The target is dTTP/UTP pyrophosphatase from Gammaproteobacteria.

Target sequence: MKKIYLGSNSPRRFQLLQQLGLSVEVLKGEIDETVGENETASDYVLRMAISKNQQIRYLFPNKRKYPLLTADTCIAFNNQILGKPHTEEEAFAMLSMLSGNTHHVLTAICVSTPIKQHYCLQSSEVIFKSLSTEEIHSYIASGEPFDKAGAYAIQGLAASFIRHLSGSYSGVMGLPLFETSELLKKFSTNIL

Starting minibinder: MSKRELAKAIVEYGVEHGLDEVEVYKIAYALKNQFASKKAYRRFLKILKKVVKENERRLKRDQ

In silico complex, binder last:
């Protein structure tokens, strides 16, 4: 069983890497996640994944034996980055804006050793059905929107909102497994 | 214009054009970057929720 370091607090990324048959050791670290002025969603999510990787390498200089994987996920709509809602009202506003519309989910991955680094960006297109006021209120009452970019999780009740997905299901969950597998090959970490 | 005055204007626009609550909140989101901070926007959304609820009671009485 091959082992990697994961620089993420996401339970879903941990579970997705285990699904690939990897032994995962979590290394925790924080960075400034402020969006830069005029920064595109693609540039932002790449910068976050890379910056997390560099910060965790700095915090854990003795954790050198295995590749370190970091990732970041954001939702892009109308040239805006949708973050996590902090209130019910903000969640309602985010879901209202996505209702009946197309948005993109972008996930960047960065993998490193002490001497090299590779990264990639994956984008998925998601189309929501038109949501009623009652559906949005009921979904928010479930508690599912909180701690999720764009106020939803594809793996749960919001699966019923998605008319169409083009891209990576696991990418929308937070870690695109095809792209992760291809990237890990560059570090002699072959899944099969 | 105060946050309450803005909320009332958006709700009145919604009534005039037959917009539901989801469509009213789409307008509110489009204005998100017009607020001085994320905290100011969240405060505005709480006010908007109250104004929407007040308007719903008013329309119910008028039926």

None of these binders was made or assayed, so every structure and binding effect described is a prediction.

## Step 1: K49->R

K49->R left predicted affinity about the same, and the parent sequence was kept. In the binder's third helix, K49 had rested against target E89 and formed a salt bridge with it. Arginine preserved the charge and these contacts and also paired with target E88, with no clear computed benefit.

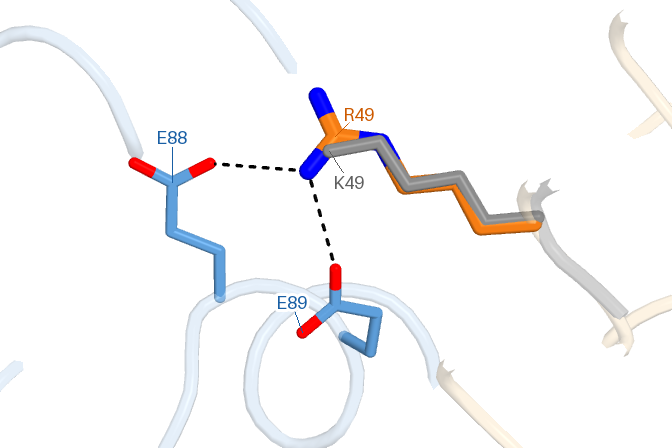
K49->R near target E88 and E89, with the old side chain in gray, the new one in orange and target residues in blue. Here and below, any dashes link polar atoms that lie close in one sampled model; a bond that most other predictions lack is treated as absent in the text.

## Step 2: Y29->M

With Y29->M, computed binding went up, and the variant became the parent sequence. The tyrosine, in the binder's second helix, had hydrogen-bonded to target Q80 and lain against L82, A93 and M97. Methionine made a backbone hydrogen bond to Q80, retained A93 and M97, and reached M94, while binder K26 gained contact with target S99. A flexible, nonpolar side chain probably fitted this hydrophobic patch better than a rigid ring.

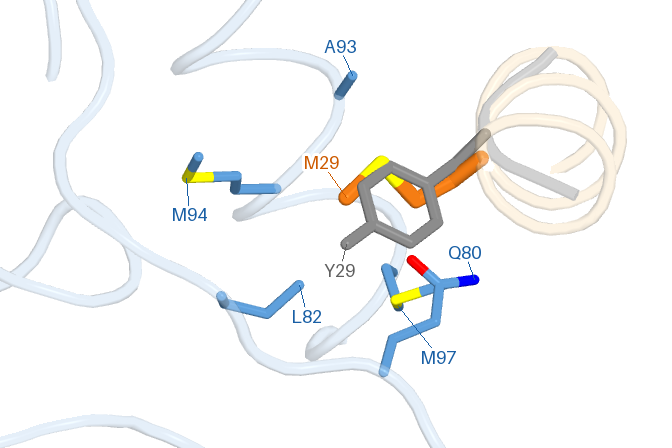
Y29->M with target Q80, L82, A93, M94 and M97.

## Step 3: V22->N + K26->E

V22->N + K26->E made the binder far less likely to bind, by the model, and was discarded. In the second helix, both original residues had touched target S96, and K26 had also hydrogen-bonded to the target's S99 backbone. The variant could not be placed reliably. Either the loss of valine's nonpolar surface or the new negative charge could have been responsible.

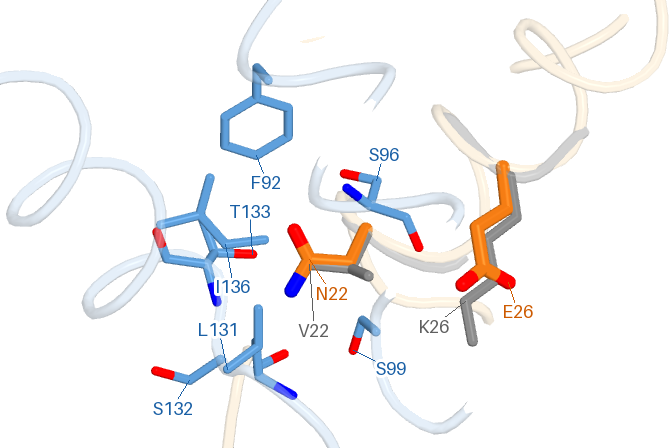
V22->N + K26->E laid onto the parent's pose, with target F92, S96, S99, L131, S132, T133 and I136.

## Step 4: K26->N

K26->N alone was strongly disfavored by the calculation and was not retained. The lysine's contacts with target S96 and S99 gave way to an uncertain binding pose. Asparagine is a poor helix former and holds a polar amide close to the backbone, and either property may have been unsuitable here.

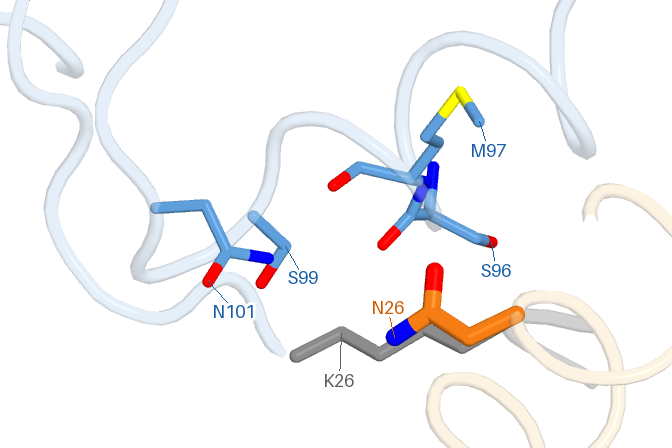
K26->N with target S96, M97, S99 and N101.

## Step 5: R42->H

Predicted affinity fell sharply with R42->H, so the parent sequence stood. From the binder's third helix, R42 had lain against target H86, hydrogen-bonded to it and formed a salt bridge with target E90. The variant had no dependable pose. Histidine, shorter and mostly neutral, probably could not serve both partners.

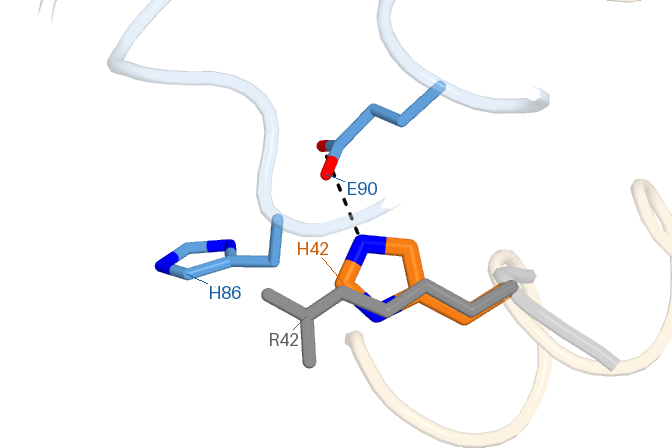
R42->H with target H86 and E90.

## Step 6: E21->L + K46->L

E21->L + K46->L outperformed the parent sequence in silico and replaced it. Binder position 21, in the second helix, still touched target F92, and position 46, in the third, still touched target E89. Binder R42 additionally packed against target E90. Leucine favors helices and may have suited contacts that involved no salt bridge, but the contribution of each edit was not separated.

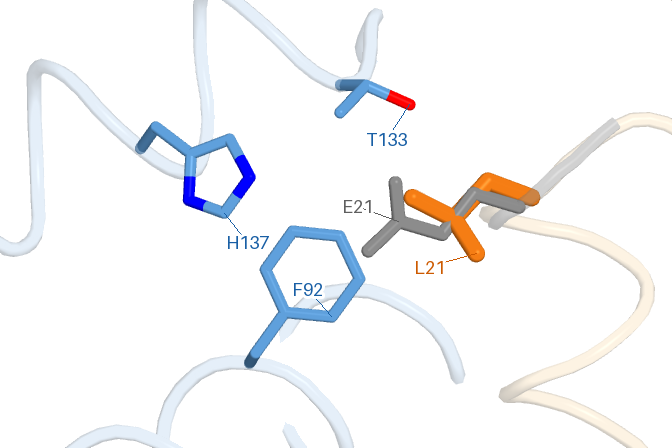
E21->L with target F92, T133 and H137.

## Step 7: K49->R

On the new parent sequence, K49->R drove computed binding far down and was rejected. Arginine reproduced the lysine's packing and salt bridge with target E89, so the contacts did not explain the drop. The same edit had been neutral in step 1, suggesting that its effect depended on the surrounding sequence.

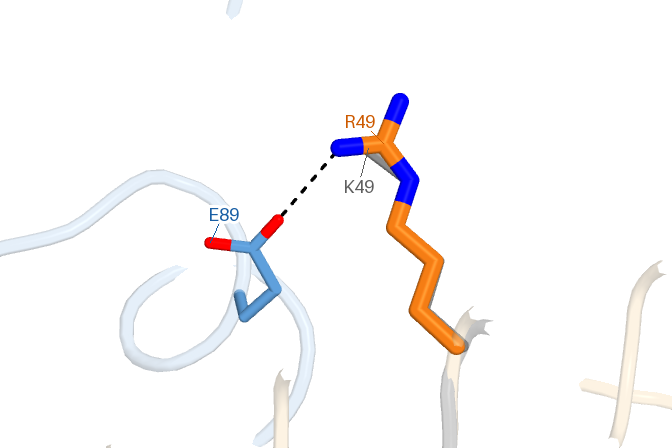
K49->R with target E89.

## Step 8: K26->A

K26->A was favored by the calculation and was carried forward. Alanine kept the contact with target S96 but gave up those with S99, including the hydrogen bond. Binder V22 gained contact with target I136, while binder K49 stopped packing against target E89 but kept its salt bridge. The S99 hydrogen bond thus appeared dispensable. A small, helix-favoring residue may have let the helix settle against the target in a way that asparagine did not.

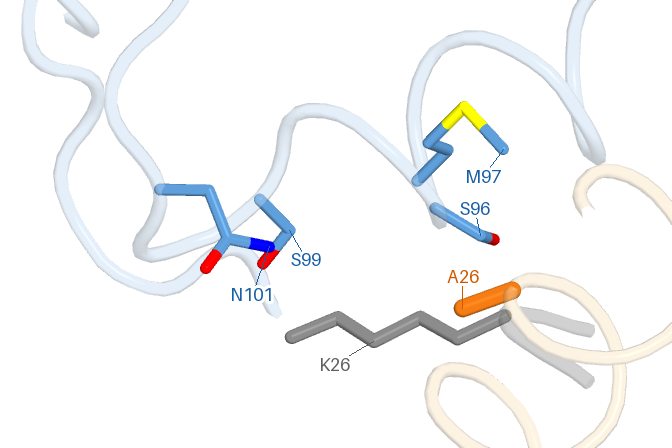
K26->A with target S96, M97, S99 and N101.

## Step 9: K60->R

Computed binding was essentially unchanged by K60->R, and the edit was not adopted. Position 60 lay in the binder's C-terminal loop, where neither residue made lasting contact with the target. Exchanging one positive side chain for another there would be expected to matter little.

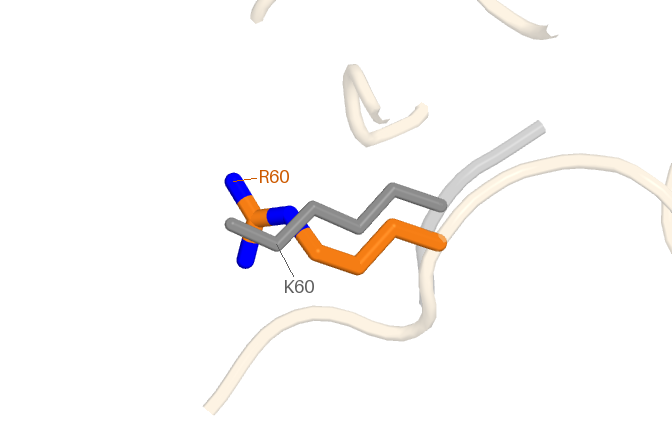
K60->R, with no target residue close enough to be drawn.

## Step 10: A30->Q + K49->R

A30->Q + K49->R underperformed in silico and was set aside. At binder position 30, in the second helix, glutamine only grazed target Q80 and M97, as alanine had. R49 kept the salt bridge to target E89 and added packing against it. These contacts offered no reason for the decline, which could not be assigned to either edit.

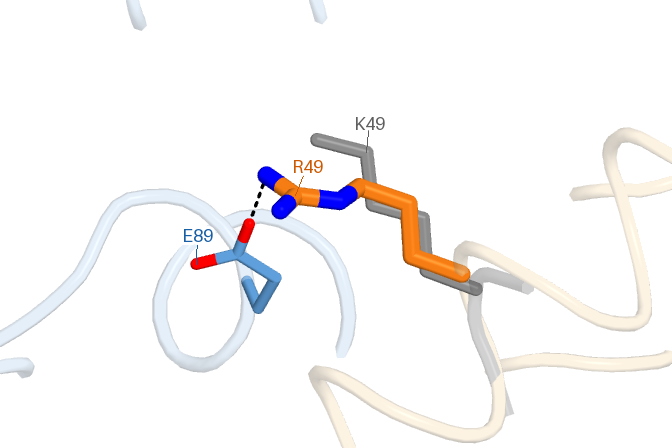
K49->R with target E89.

## Step 11: M29->R

After M29->R, the binder was much less likely to bind, by the model, and methionine stayed. M29 had nestled among target L82, A93, M94 and M97, with a backbone hydrogen bond to Q80. The arginine variant adopted no reliable pose, plausibly because it brought a charge into a nonpolar patch with nothing to compensate for it.

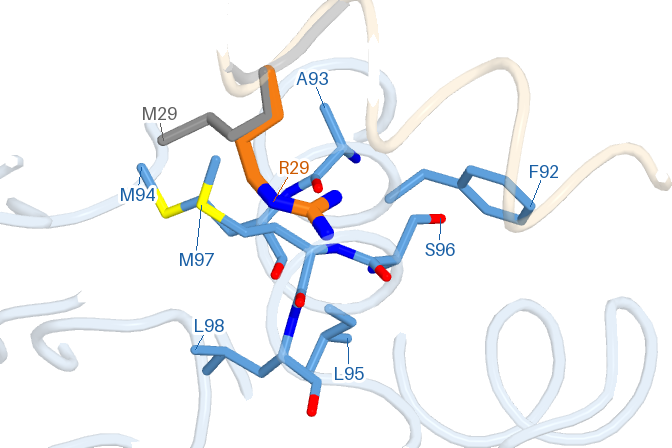
M29->R laid onto the parent's pose, with target F92, A93, M94, L95, S96, M97 and L98.

## Step 12: L21->E + Y25->W

Predicted affinity rose with L21->E + Y25->W, which gave the next parent sequence. In the binder's second helix, W25 kept the tyrosine's contacts with target F92 and A93 and extended to E89. The restored E21 only brushed target F92 and T133, whereas leucine had packed against F92. Binder K49 regained its packing with target E89, and binder D62 came near the like-charged target E134. The larger ring may have covered the target helix more fully, although it was not tried alone.

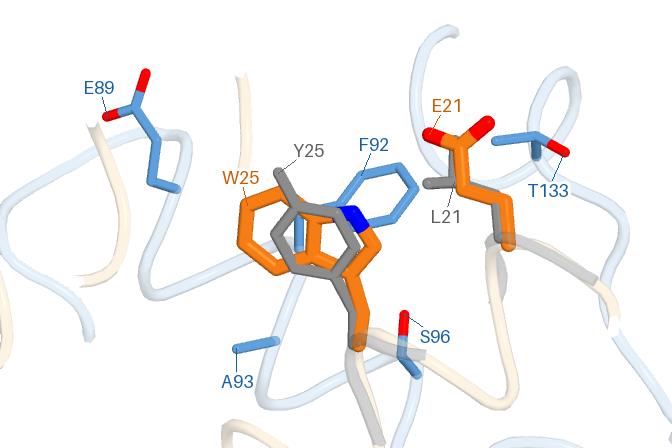
L21->E + Y25->W with target E89, F92, A93, S96 and T133.

## Step 13: L45->I + L46->A

L45->I + L46->A sent computed binding steeply down and was dropped. In the binder's third helix, L45 had rested on target E89, E90 and A93, and L46 on E89. No trustworthy pose remained. Isoleucine branches closer to the backbone and alanine offers less surface, so either edit could have disturbed the fit.

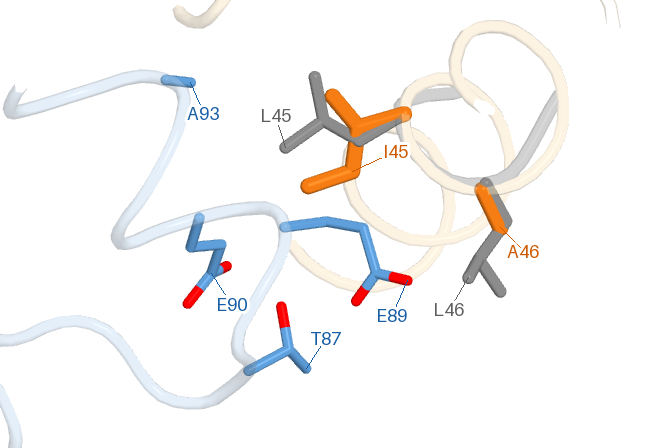
L45->I + L46->A with target T87, E89, E90 and A93.

## Step 14: W25->Y + A36->P

The calculation disfavored W25->Y + A36->P, leaving the parent sequence in place. Tyrosine still met target F92 and A93 but no longer reached E89. Binder loop position 36 had no stable target contact before or after, and binder D62 moved away from target E134 and touched T133. The result was consistent with a preference for tryptophan, though proline could also have altered the loop.

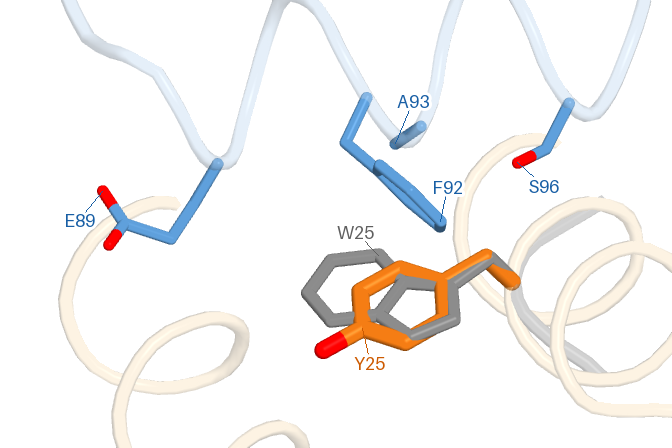
W25->Y with target E89, F92, A93 and S96.

## Step 15: K32->S + L45->I

K32->S + L45->I underperformed badly in silico and was not kept. Binder K32, in the second helix, had only skimmed target Q80, whereas binder L45 had sat against target E89, E90 and A93. The variant's placement was uncertain. Sharing L45->I with step 13 made that edit the likelier cause, but it was never isolated, and serine may also have weakened the helix.

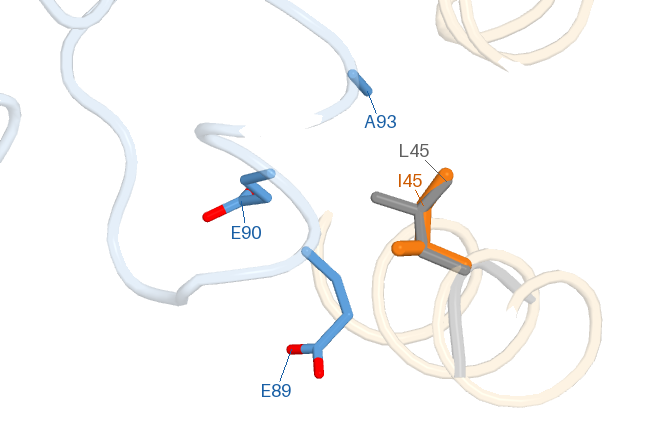
L45->I laid onto the parent's pose, with target E89, E90 and A93.

## Step 16: R42->Y

With R42->Y, predicted affinity fell a long way, and arginine was retained. R42 had packed against target H86 and E90, hydrogen-bonding to the first and forming a salt bridge with the second. Tyrosine, like histidine, yielded no convincing pose, suggesting that a ring could not replace a long, flexible, positive side chain.

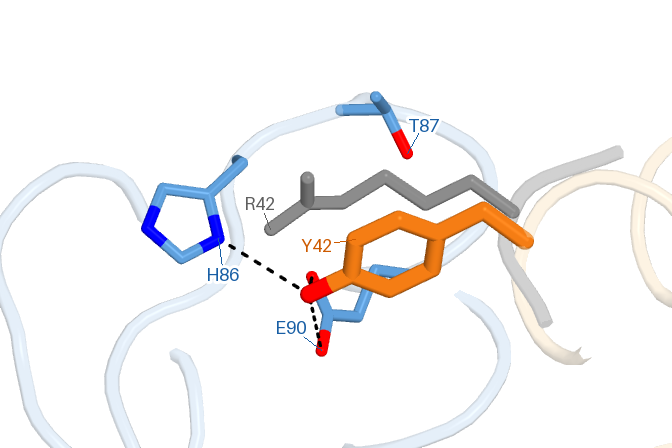
R42->Y with target H86, T87 and E90.

## The resulting design

The best design came from step 12 and carried Y25->W + K26->A + Y29->M + K46->L relative to the start. It was far more likely to bind than the starting sequence, by the model, and its interface was predicted with confidence.

Final minibinder: MSKRELAKAIVEYGVEHGLDEVEVWAIAMALKNQFASKKAYRRFLLILKKVVKENERRLKRDQ

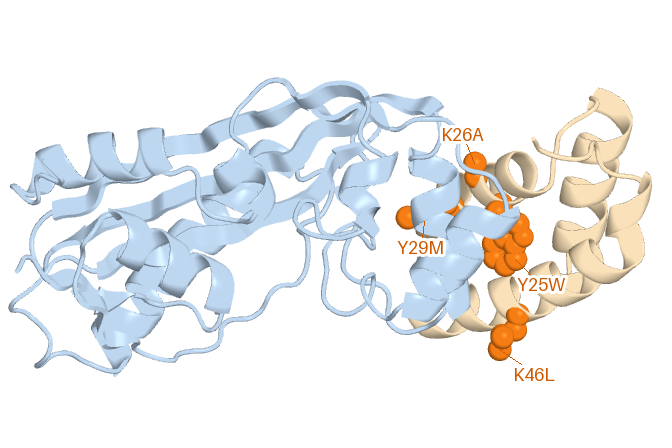
The whole final complex, with the target in pale blue, the binder in pale orange and side chains that differ from the start as orange spheres.

The predictions favored a binder that covered the target helix from E89 to M97 with mostly nonpolar side chains and met its acidic residues with positive charges. On the binder's second helix, this meant a flexible hydrophobe, M29, against target L82, A93, M94 and M97, and a small A26 against S96. A large aromatic, W25, lay over target E89, F92 and A93, and V22 met S96 and I136, although neither was varied alone. On the third helix, the calculations favored R42 for target H86 and E90 and K49 for E89, with L45 and L46 supplying packing. Binder D62 also hydrogen-bonded to target T133 near E134, but its value was untested.

The predictions argued against arginine at binder position 29, asparagine at 26 and rings at 42, and arginine at 49 was neutral at best. Isoleucine at 45, asparagine at 22 and glutamate at 26 also appeared in strongly disfavored variants, though only alongside another edit.